Biochemist: The target is a MoaD/ThiS family protein from Thermoplasma: MRIRIRVLSHFSSALGFDESSFSIGEGITFAELRSKLIEQFSAFVRPIEIGMYVNMKPVPDDYTMMDGDIVYVFPRSSTP

The starting minibinder is: MSIEDMSLDDIAQLFATFSRDPRRGERILRRRGVESPRGLARIARRVLRRRRRRMSEDDFYFLREFLHDIIRKYRRLERQ

Predicted structure:
């Protein structure tokens, strides 16, 4: 299934995109997705500094991702 | 209705509009009385100050990053 990742703030400059689509496995949880995304971002940011909302709101770790979900990635600290 | 009264959902929709069609984003802002990126930055600072203690830290960071990104896109548009 496919999801969209929207990257806010200076994260977009570091990663080279504002928004991109990704194919993911059926039944993947938010926690599993977060882990995969952190692996992608680890060269640029520390994991504690990354906030992630699904469809504009926080979701529990066991939330099962759905086709067409939009994941927002944003800085969690006051650091620009 | 004033930009200062917009919900987080409304602001995120404005962000999405600016991402897809910056001139439409500008028209929405001008219709709501925001005539410049500097004017928007002033309003954003006021919104963040007023809402800081009424939001979780993550919601505040999320809101902040939407507003900063919209301001950046508006500045880019005005320089063309």
């Amino acid at each position: 299934m496919r999801i969209r990742i929207r990257v806010l703030s200076h994260f977009s400059s570091a990663l080279g995109f504002d928004e991109s689509s990704f194919s993911i496995g059926e039944g993947i949880t938010f926690a599993e997705l977060r882990s995969k995304l952190i692996e992608q971002f680890s060269a640029f940011v520390r994991p504690i500094e990354i906030g992630m909302y699904v469809n504009m709101k926080p979701v529990p770790d066991d939330y099962t991702m759905m086709d067409g979900d939009i994941v927002y990635v944003f800085p969690r600290s006051s650091t620009p | 209705m004033s930009i200062e009264d917009m919900s987080l959902d409304d602001i995120a929709q404005l962000f999405a509009t600016f991402s897809r069609d910056p001139r439409r984003g500008e028209r929405i802002l001008r219709r709501r009385g925001v005539e410049s990126p500097r004017g928007l930055a002033r309003i954003a600072r006021r919104v963040l100050r007023r809402r800081r203690r009424r939001m979780s830290e993550d919601d505040f960071y999320f809101l902040r990053e939407f507003l900063h990104d919209i301001i950046r896109k508006y500045r880019r548009l005005e320089r063309q």

Structural biologist: Every structure and binding outcome here is predicted by modelling, not measured.

Biochemist: What does Tyr61Trp + Arg64Ile do to the binder?

Structural biologist: Both sit in helix 4. Tyr61 lies against target Phe74, Arg76 and Ser77 and hydrogen-bonds to the Arg76 backbone, while Arg64 bonds to the Ser77 backbone. The mutant ranks far worse, with no reliable pose. Losing those bonds may matter, but the two effects can't be separated.

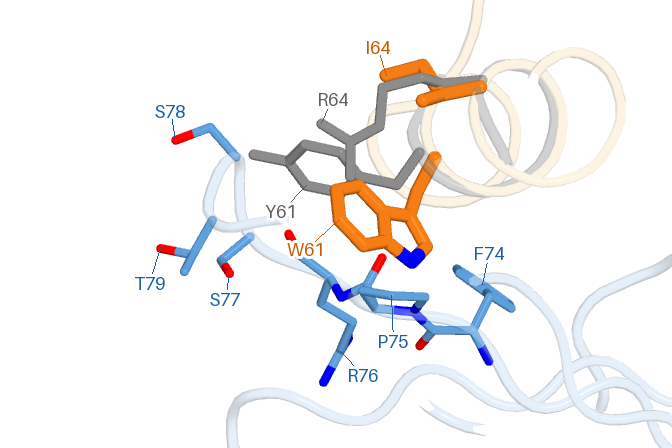
Tyr61Trp + Arg64Ile overlaid on the parent's pose near target Phe74 to Thr79, with old side chains gray, new ones orange and target residues blue. Only one of the repeated predictions is pictured each time, with dashes for its possible hydrogen bonds; only those that persist from model to model count as bonds in the text.

Biochemist: And Asp58Trp + Arg64His?

Structural biologist: Asp58, also in helix 4, touches target Tyr53 and forms a salt bridge with Arg76; Arg64 has its backbone bond. Computed binding drops sharply, and no placement is convincing. Removing both polar links is a plausible cause.

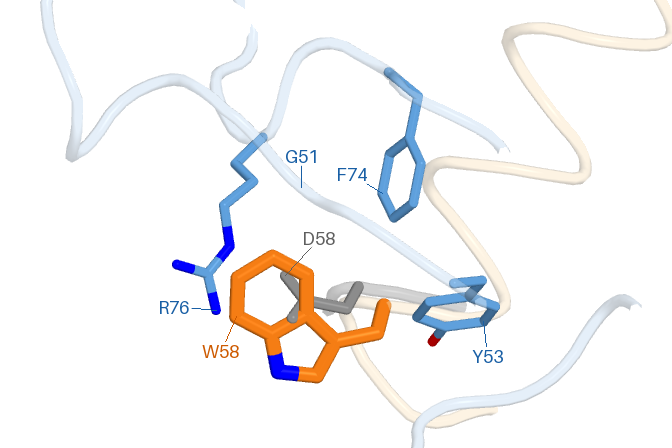
Asp58Trp overlaid on the parent's pose near target Tyr53 and Arg76.

Biochemist: What about Ser19His, in helix 1?

Structural biologist: Ser19 has no steady contact with the target. The mutant ranks worse and can't be placed reliably. The contacts don't explain why.

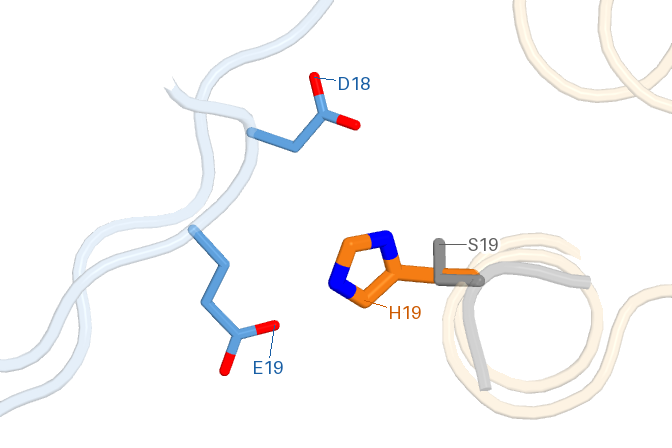
Ser19His overlaid on the parent's pose near target Asp18 and Glu19.

Biochemist: How does Arg64Thr fare?

Structural biologist: This changes only the arginine bonded to the target's Ser77 backbone. It comes out behind in the prediction, with an uncertain pose. Threonine is probably too short to span the gap.

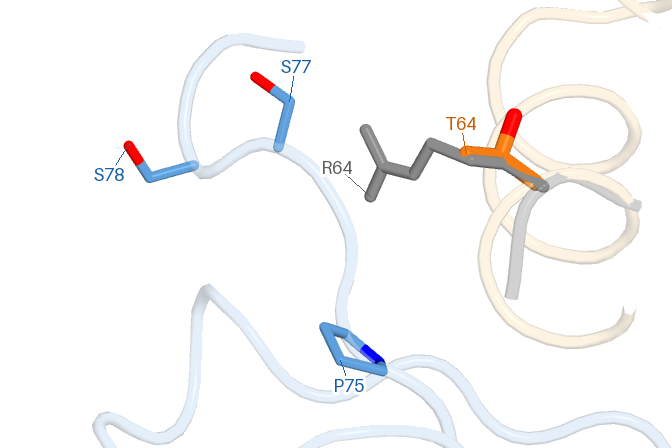
Arg64Thr beside target Pro75, Ser77 and Ser78.

Biochemist: And Asp59His?

Structural biologist: Asp59, in helix 4, rests against target Tyr53 and hydrogen-bonds to it through both backbone and side chain. Computed binding goes down. No clear pose emerges, but a bulkier ring may disturb that paired bonding.

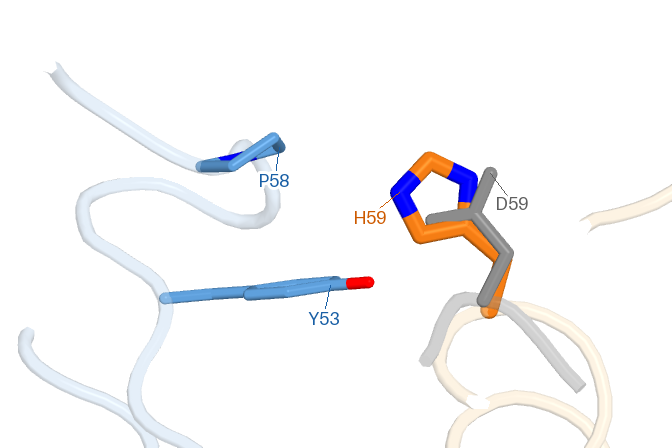
Asp59His beside target Tyr53 and Pro58.

Biochemist: What happens with Glu65Asp?

Structural biologist: Glu65, in helix 4, fits against target Leu8, Ser9 and Pro75, hydrogen-bonding to Ser9. The mutant ranks far worse and lacks a dependable pose. The charge is unchanged and the side chain one carbon shorter, so reach seems to matter.

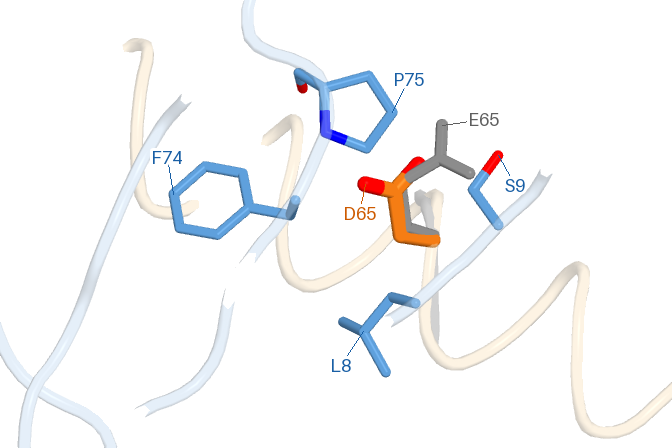
Glu65Asp overlaid on the parent's pose near target Leu8, Ser9 and Pro75.

Biochemist: And Phe15Gly?

Structural biologist: Phe15, in helix 1, leans on target Leu8. The prediction is about level, so the parent stays. Glycine makes no steady contact, and binder Tyr61 loses its backbone bond to the target, suggesting that neither the ring nor that bond is essential.

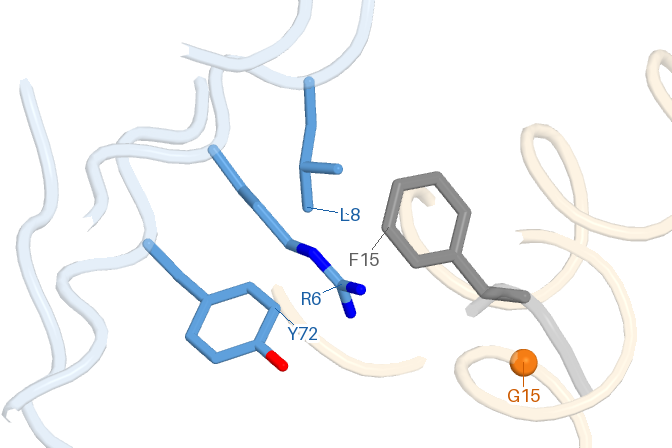
Phe15Gly beside target Arg6, Leu8 and Tyr72.

Biochemist: What does Arg64Ser give?

Structural biologist: It again replaces the arginine that reaches target Ser77. Computed binding falls, and the pose is unsettled. Like threonine, serine can hydrogen-bond but probably lacks the length.

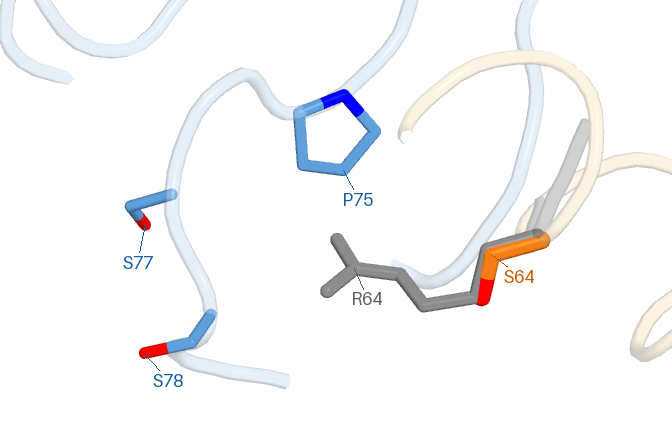
Arg64Ser overlaid on the parent's pose near target Pro75, Ser77 and Ser78.

Biochemist: How about Phe15Tyr + Asp59Pro?

Structural biologist: The old residues contact target Leu8 and Tyr53, respectively. The pair ranks worse, without a trustworthy pose. Proline has neither a backbone NH nor a carboxylate to offer Tyr53, though the new tyrosine could also contribute.

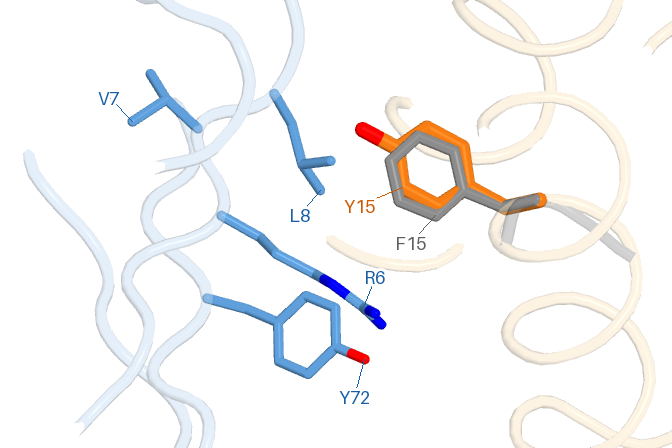
Phe15Tyr overlaid on the parent's pose near target Arg6, Leu8 and Tyr72.

Biochemist: And Asp9Glu + Phe66Val?

Structural biologist: Asp9, in helix 1, grazes target Met56; Phe66, in helix 4, sits against target Leu8, Met56 and Tyr72. This mutant comes out ahead in the prediction and becomes the parent. Val66 only brushes Leu8, but binder Glu9 and Gln13 now meet Met56, and Phe15 reaches Tyr72. Binder Tyr61 and Arg64 lose their bonds to the target backbone. The smaller valine may let helix 1 settle closer, although neither substitution is tested alone.

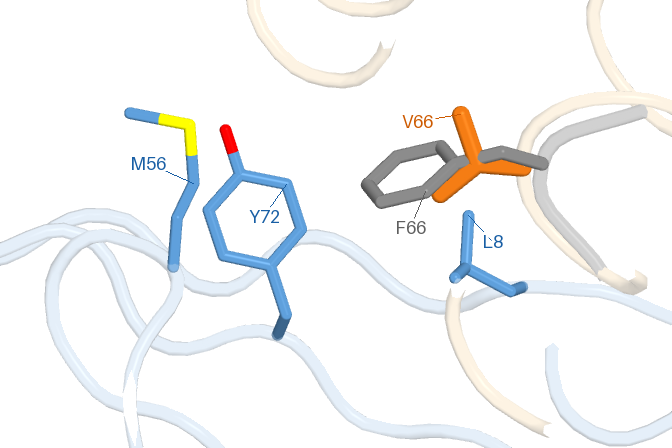
Phe66Val beside target Leu8, Met56 and Tyr72.

Biochemist: On that parent, what does Val66Phe + Lys73Tyr do?

Structural biologist: Val66 has slight contact with target Leu8, and Lys73, farther along helix 4, with target Asp18. Computed binding goes down steeply, leaving no credible pose. The restored ring might crowd helix 1, but the tyrosine could equally be responsible.

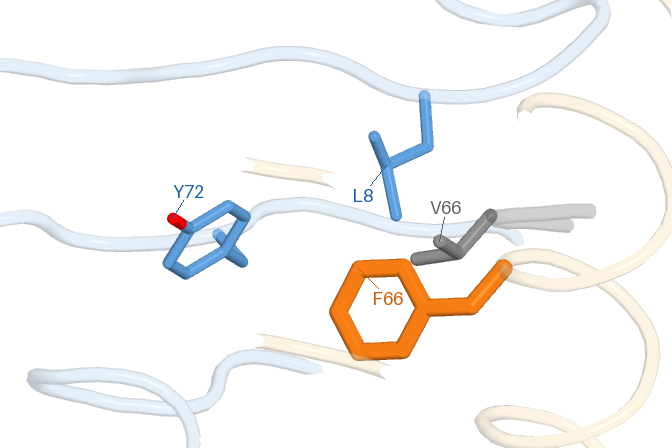
Val66Phe beside target Leu8 and Tyr72.

Biochemist: And Ala16Gln + Arg20Glu?

Structural biologist: Both helix 1 residues just skim target Arg6. The mutant ranks about the same and isn't kept. Gln16 hydrogen-bonds to target Tyr72, Glu20 forms a salt bridge with Arg6, and binder Arg64 regains its bond to Ser77. The contacts don't explain the lack of gain, though polar groups do pay a price for shedding water.

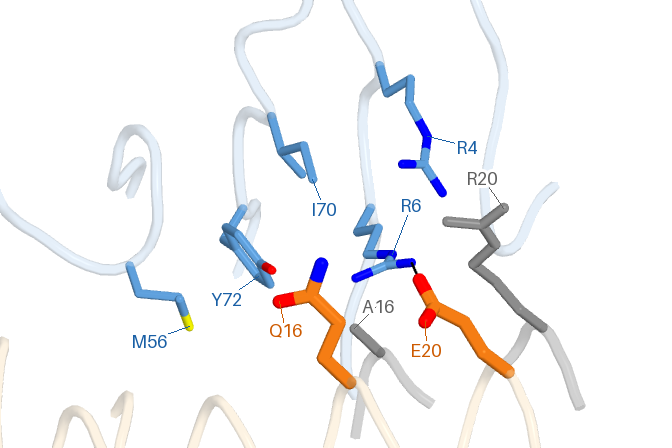
Ala16Gln + Arg20Glu beside target Arg4, Arg6 and Tyr72.

Biochemist: What about Ala16Glu?

Structural biologist: This replaces the same alanine at the edge of target Arg6. Computed binding goes up, and the substitution is carried forward. Glu16 nestles against target Arg6 and Tyr72, with a salt bridge to the first and a hydrogen bond to the second. Glutamine also reaches Tyr72, so a negative charge at this spot probably helps, though Arg20Glu clouds that comparison.

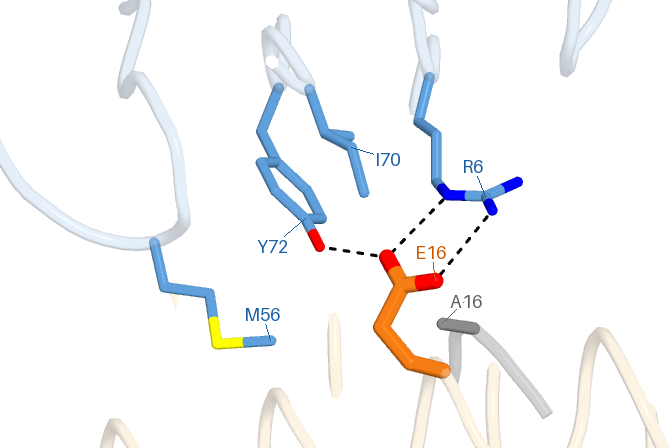
Ala16Glu beside target Arg6 and Tyr72.

Biochemist: And Phe15Ala?

Structural biologist: In this parent, Phe15 lies across target Arg6, Leu8 and Tyr72. The mutant ranks better and takes over as parent. Ala15 hardly reaches Arg6, but binder Glu16 gains a salt bridge to target Arg4, Ser19 bonds to target Glu19, and Arg64 bonds to the target's Pro75 backbone. Removing the ring may give these polar contacts room. Glycine's level result, in a parent without Glu16, also fits a dispensable ring.

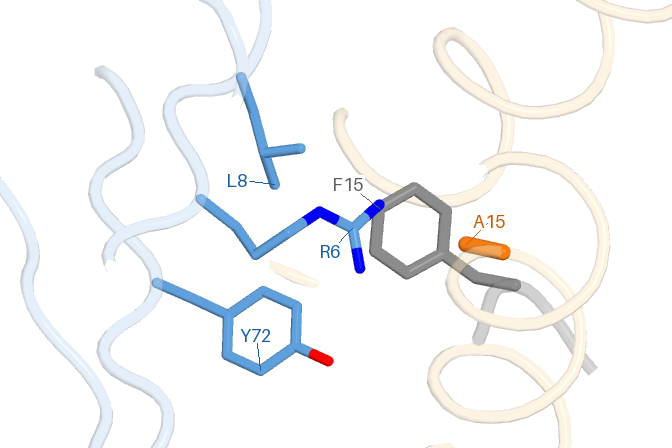
Phe15Ala beside target Arg6, Leu8 and Tyr72.

Biochemist: How does Phe62Met + Arg64Leu do?

Structural biologist: Phe62, in helix 4, sits among target Leu8, Tyr53, Met56, Tyr72 and Phe74, while Arg64 bonds to target Pro75. The prediction puts this mutant far behind, with no firm pose. Flexible methionine may fill that aromatic-rich patch poorly, and leucine's side chain cannot hydrogen-bond; either could be costly.

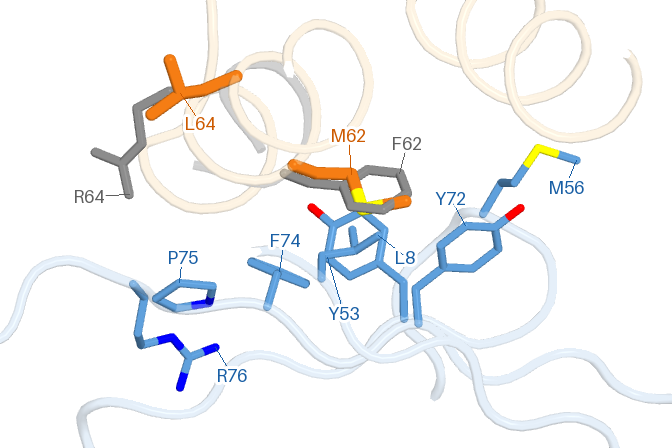
Phe62Met + Arg64Leu beside target Leu8, Tyr53, Tyr72, Phe74 and Pro75.

Biochemist: And Glu9Tyr + Glu65Leu?

Structural biologist: Binder Glu9 now only brushes target Met56 and Lys57. Glu65 contacts target Leu8, Phe74 and Pro75 and bonds to target Ser9. The mutant ranks far worse. Tyr9 rests on Met56, but Leu65 keeps only Phe74. Binder Tyr61 gains contact with Pro75, while Gln13, Glu16 and Asp58 each lose an interaction. Losing the Ser9 bond would fit the Glu65Asp result, though Tyr9 may share the blame.

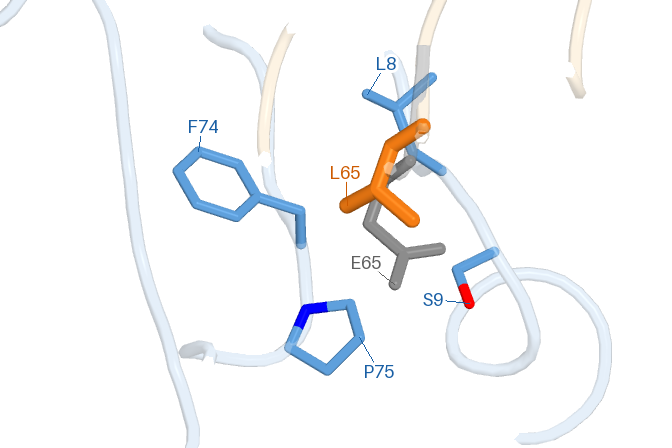
Glu65Leu beside target Leu8, Ser9, Phe74 and Pro75.

Biochemist: What about Ser19Asn + Arg52Lys?

Structural biologist: Ser19 hydrogen-bonds to target Glu19; Arg52, in helix 3, has no lasting target contact. Computed binding rises, and both substitutions join the parent. Asn19 keeps the bond and adds packing against target Arg6, while Lys52 stays unengaged. That hints at asparagine's extra reach without isolating it, and histidine's earlier result suggests size alone isn't enough.

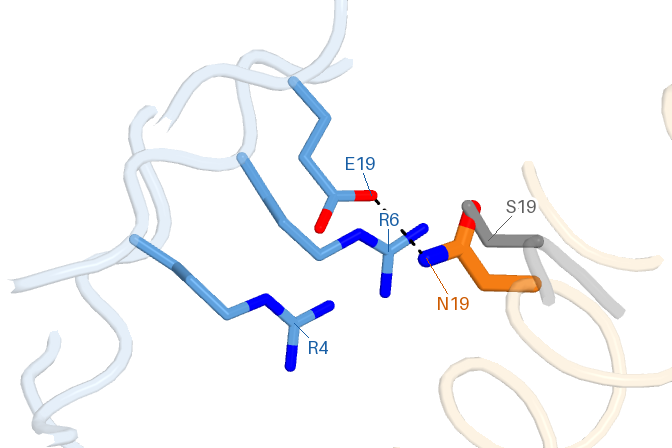
Ser19Asn beside target Arg4, Arg6 and Glu19.

Biochemist: And Asp58Gly + Arg64Leu?

Structural biologist: Asp58 touches target Tyr53 and pairs with Arg76; Arg64 now bonds to the target backbone at Pro75 and Ser77. The mutant comes out behind in the prediction. Gly58 makes a backbone bond to Tyr53, and Leu64 has no stable contact. Binder Glu16 and Asp59 gain packing, but Glu16 loses its bridge to target Arg4. The lost polar links probably outweigh the gains.

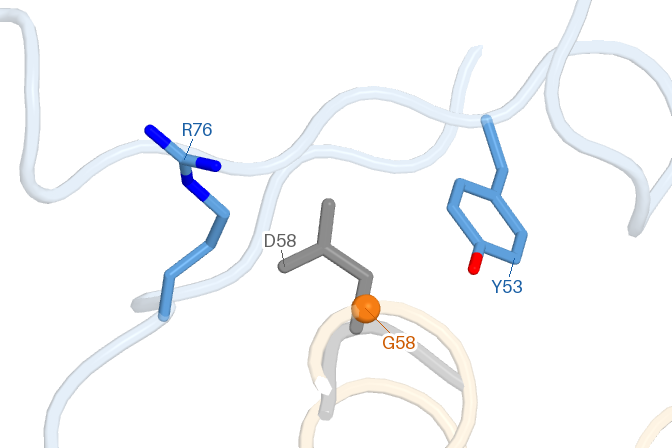
Asp58Gly beside target Tyr53 and Arg76.

Biochemist: Which design ranks best overall?

Structural biologist: The one carrying Asp9Glu + Phe15Ala + Ala16Glu + Ser19Asn + Arg52Lys + Phe66Val. It ranks far better than the start, with a confidently modelled interface: MSIEDMSLEDIAQLAETFNRDPRRGERILRRRGVESPRGLARIARRVLRRRKRRMSEDDFYFLREVLHDIIRKYRRLERQ

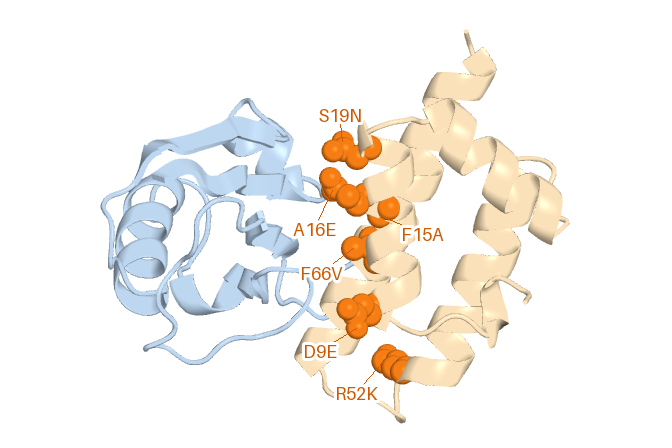
The whole final complex, with the target pale blue, the binder pale orange and side chains that differ from the start as orange spheres.

Biochemist: So what does this target want from a binder?

Structural biologist: On helix 4, the predictions favor an aromatic core: Phe62 in the target's hydrophobic patch and Tyr61 along target Phe74 and the following loop. Around it they favor polar side chains of suitable reach, with Asp58 meeting target Arg76, Asp59 meeting target Tyr53, Arg64 meeting the target backbone and Glu65 meeting target Ser9. Asp69 adds a salt bridge to target Arg6, though no mutant probes it.

On helix 1, they favor acidic Glu16 facing target Arg4, Arg6 and Tyr72, and a modest polar residue such as Asn19 facing target Glu19, while Ala12 and Gln13 cover target Met56. The best design also has small side chains at binder positions 15 and 66, though the evidence for 66 comes only from paired substitutions. The predictions argue against shortening Arg64 or Glu65, putting histidine at 19 or 59 and, judging from pairs, replacing Asp58, Tyr61 or Phe62 or making 64 or 65 hydrophobic.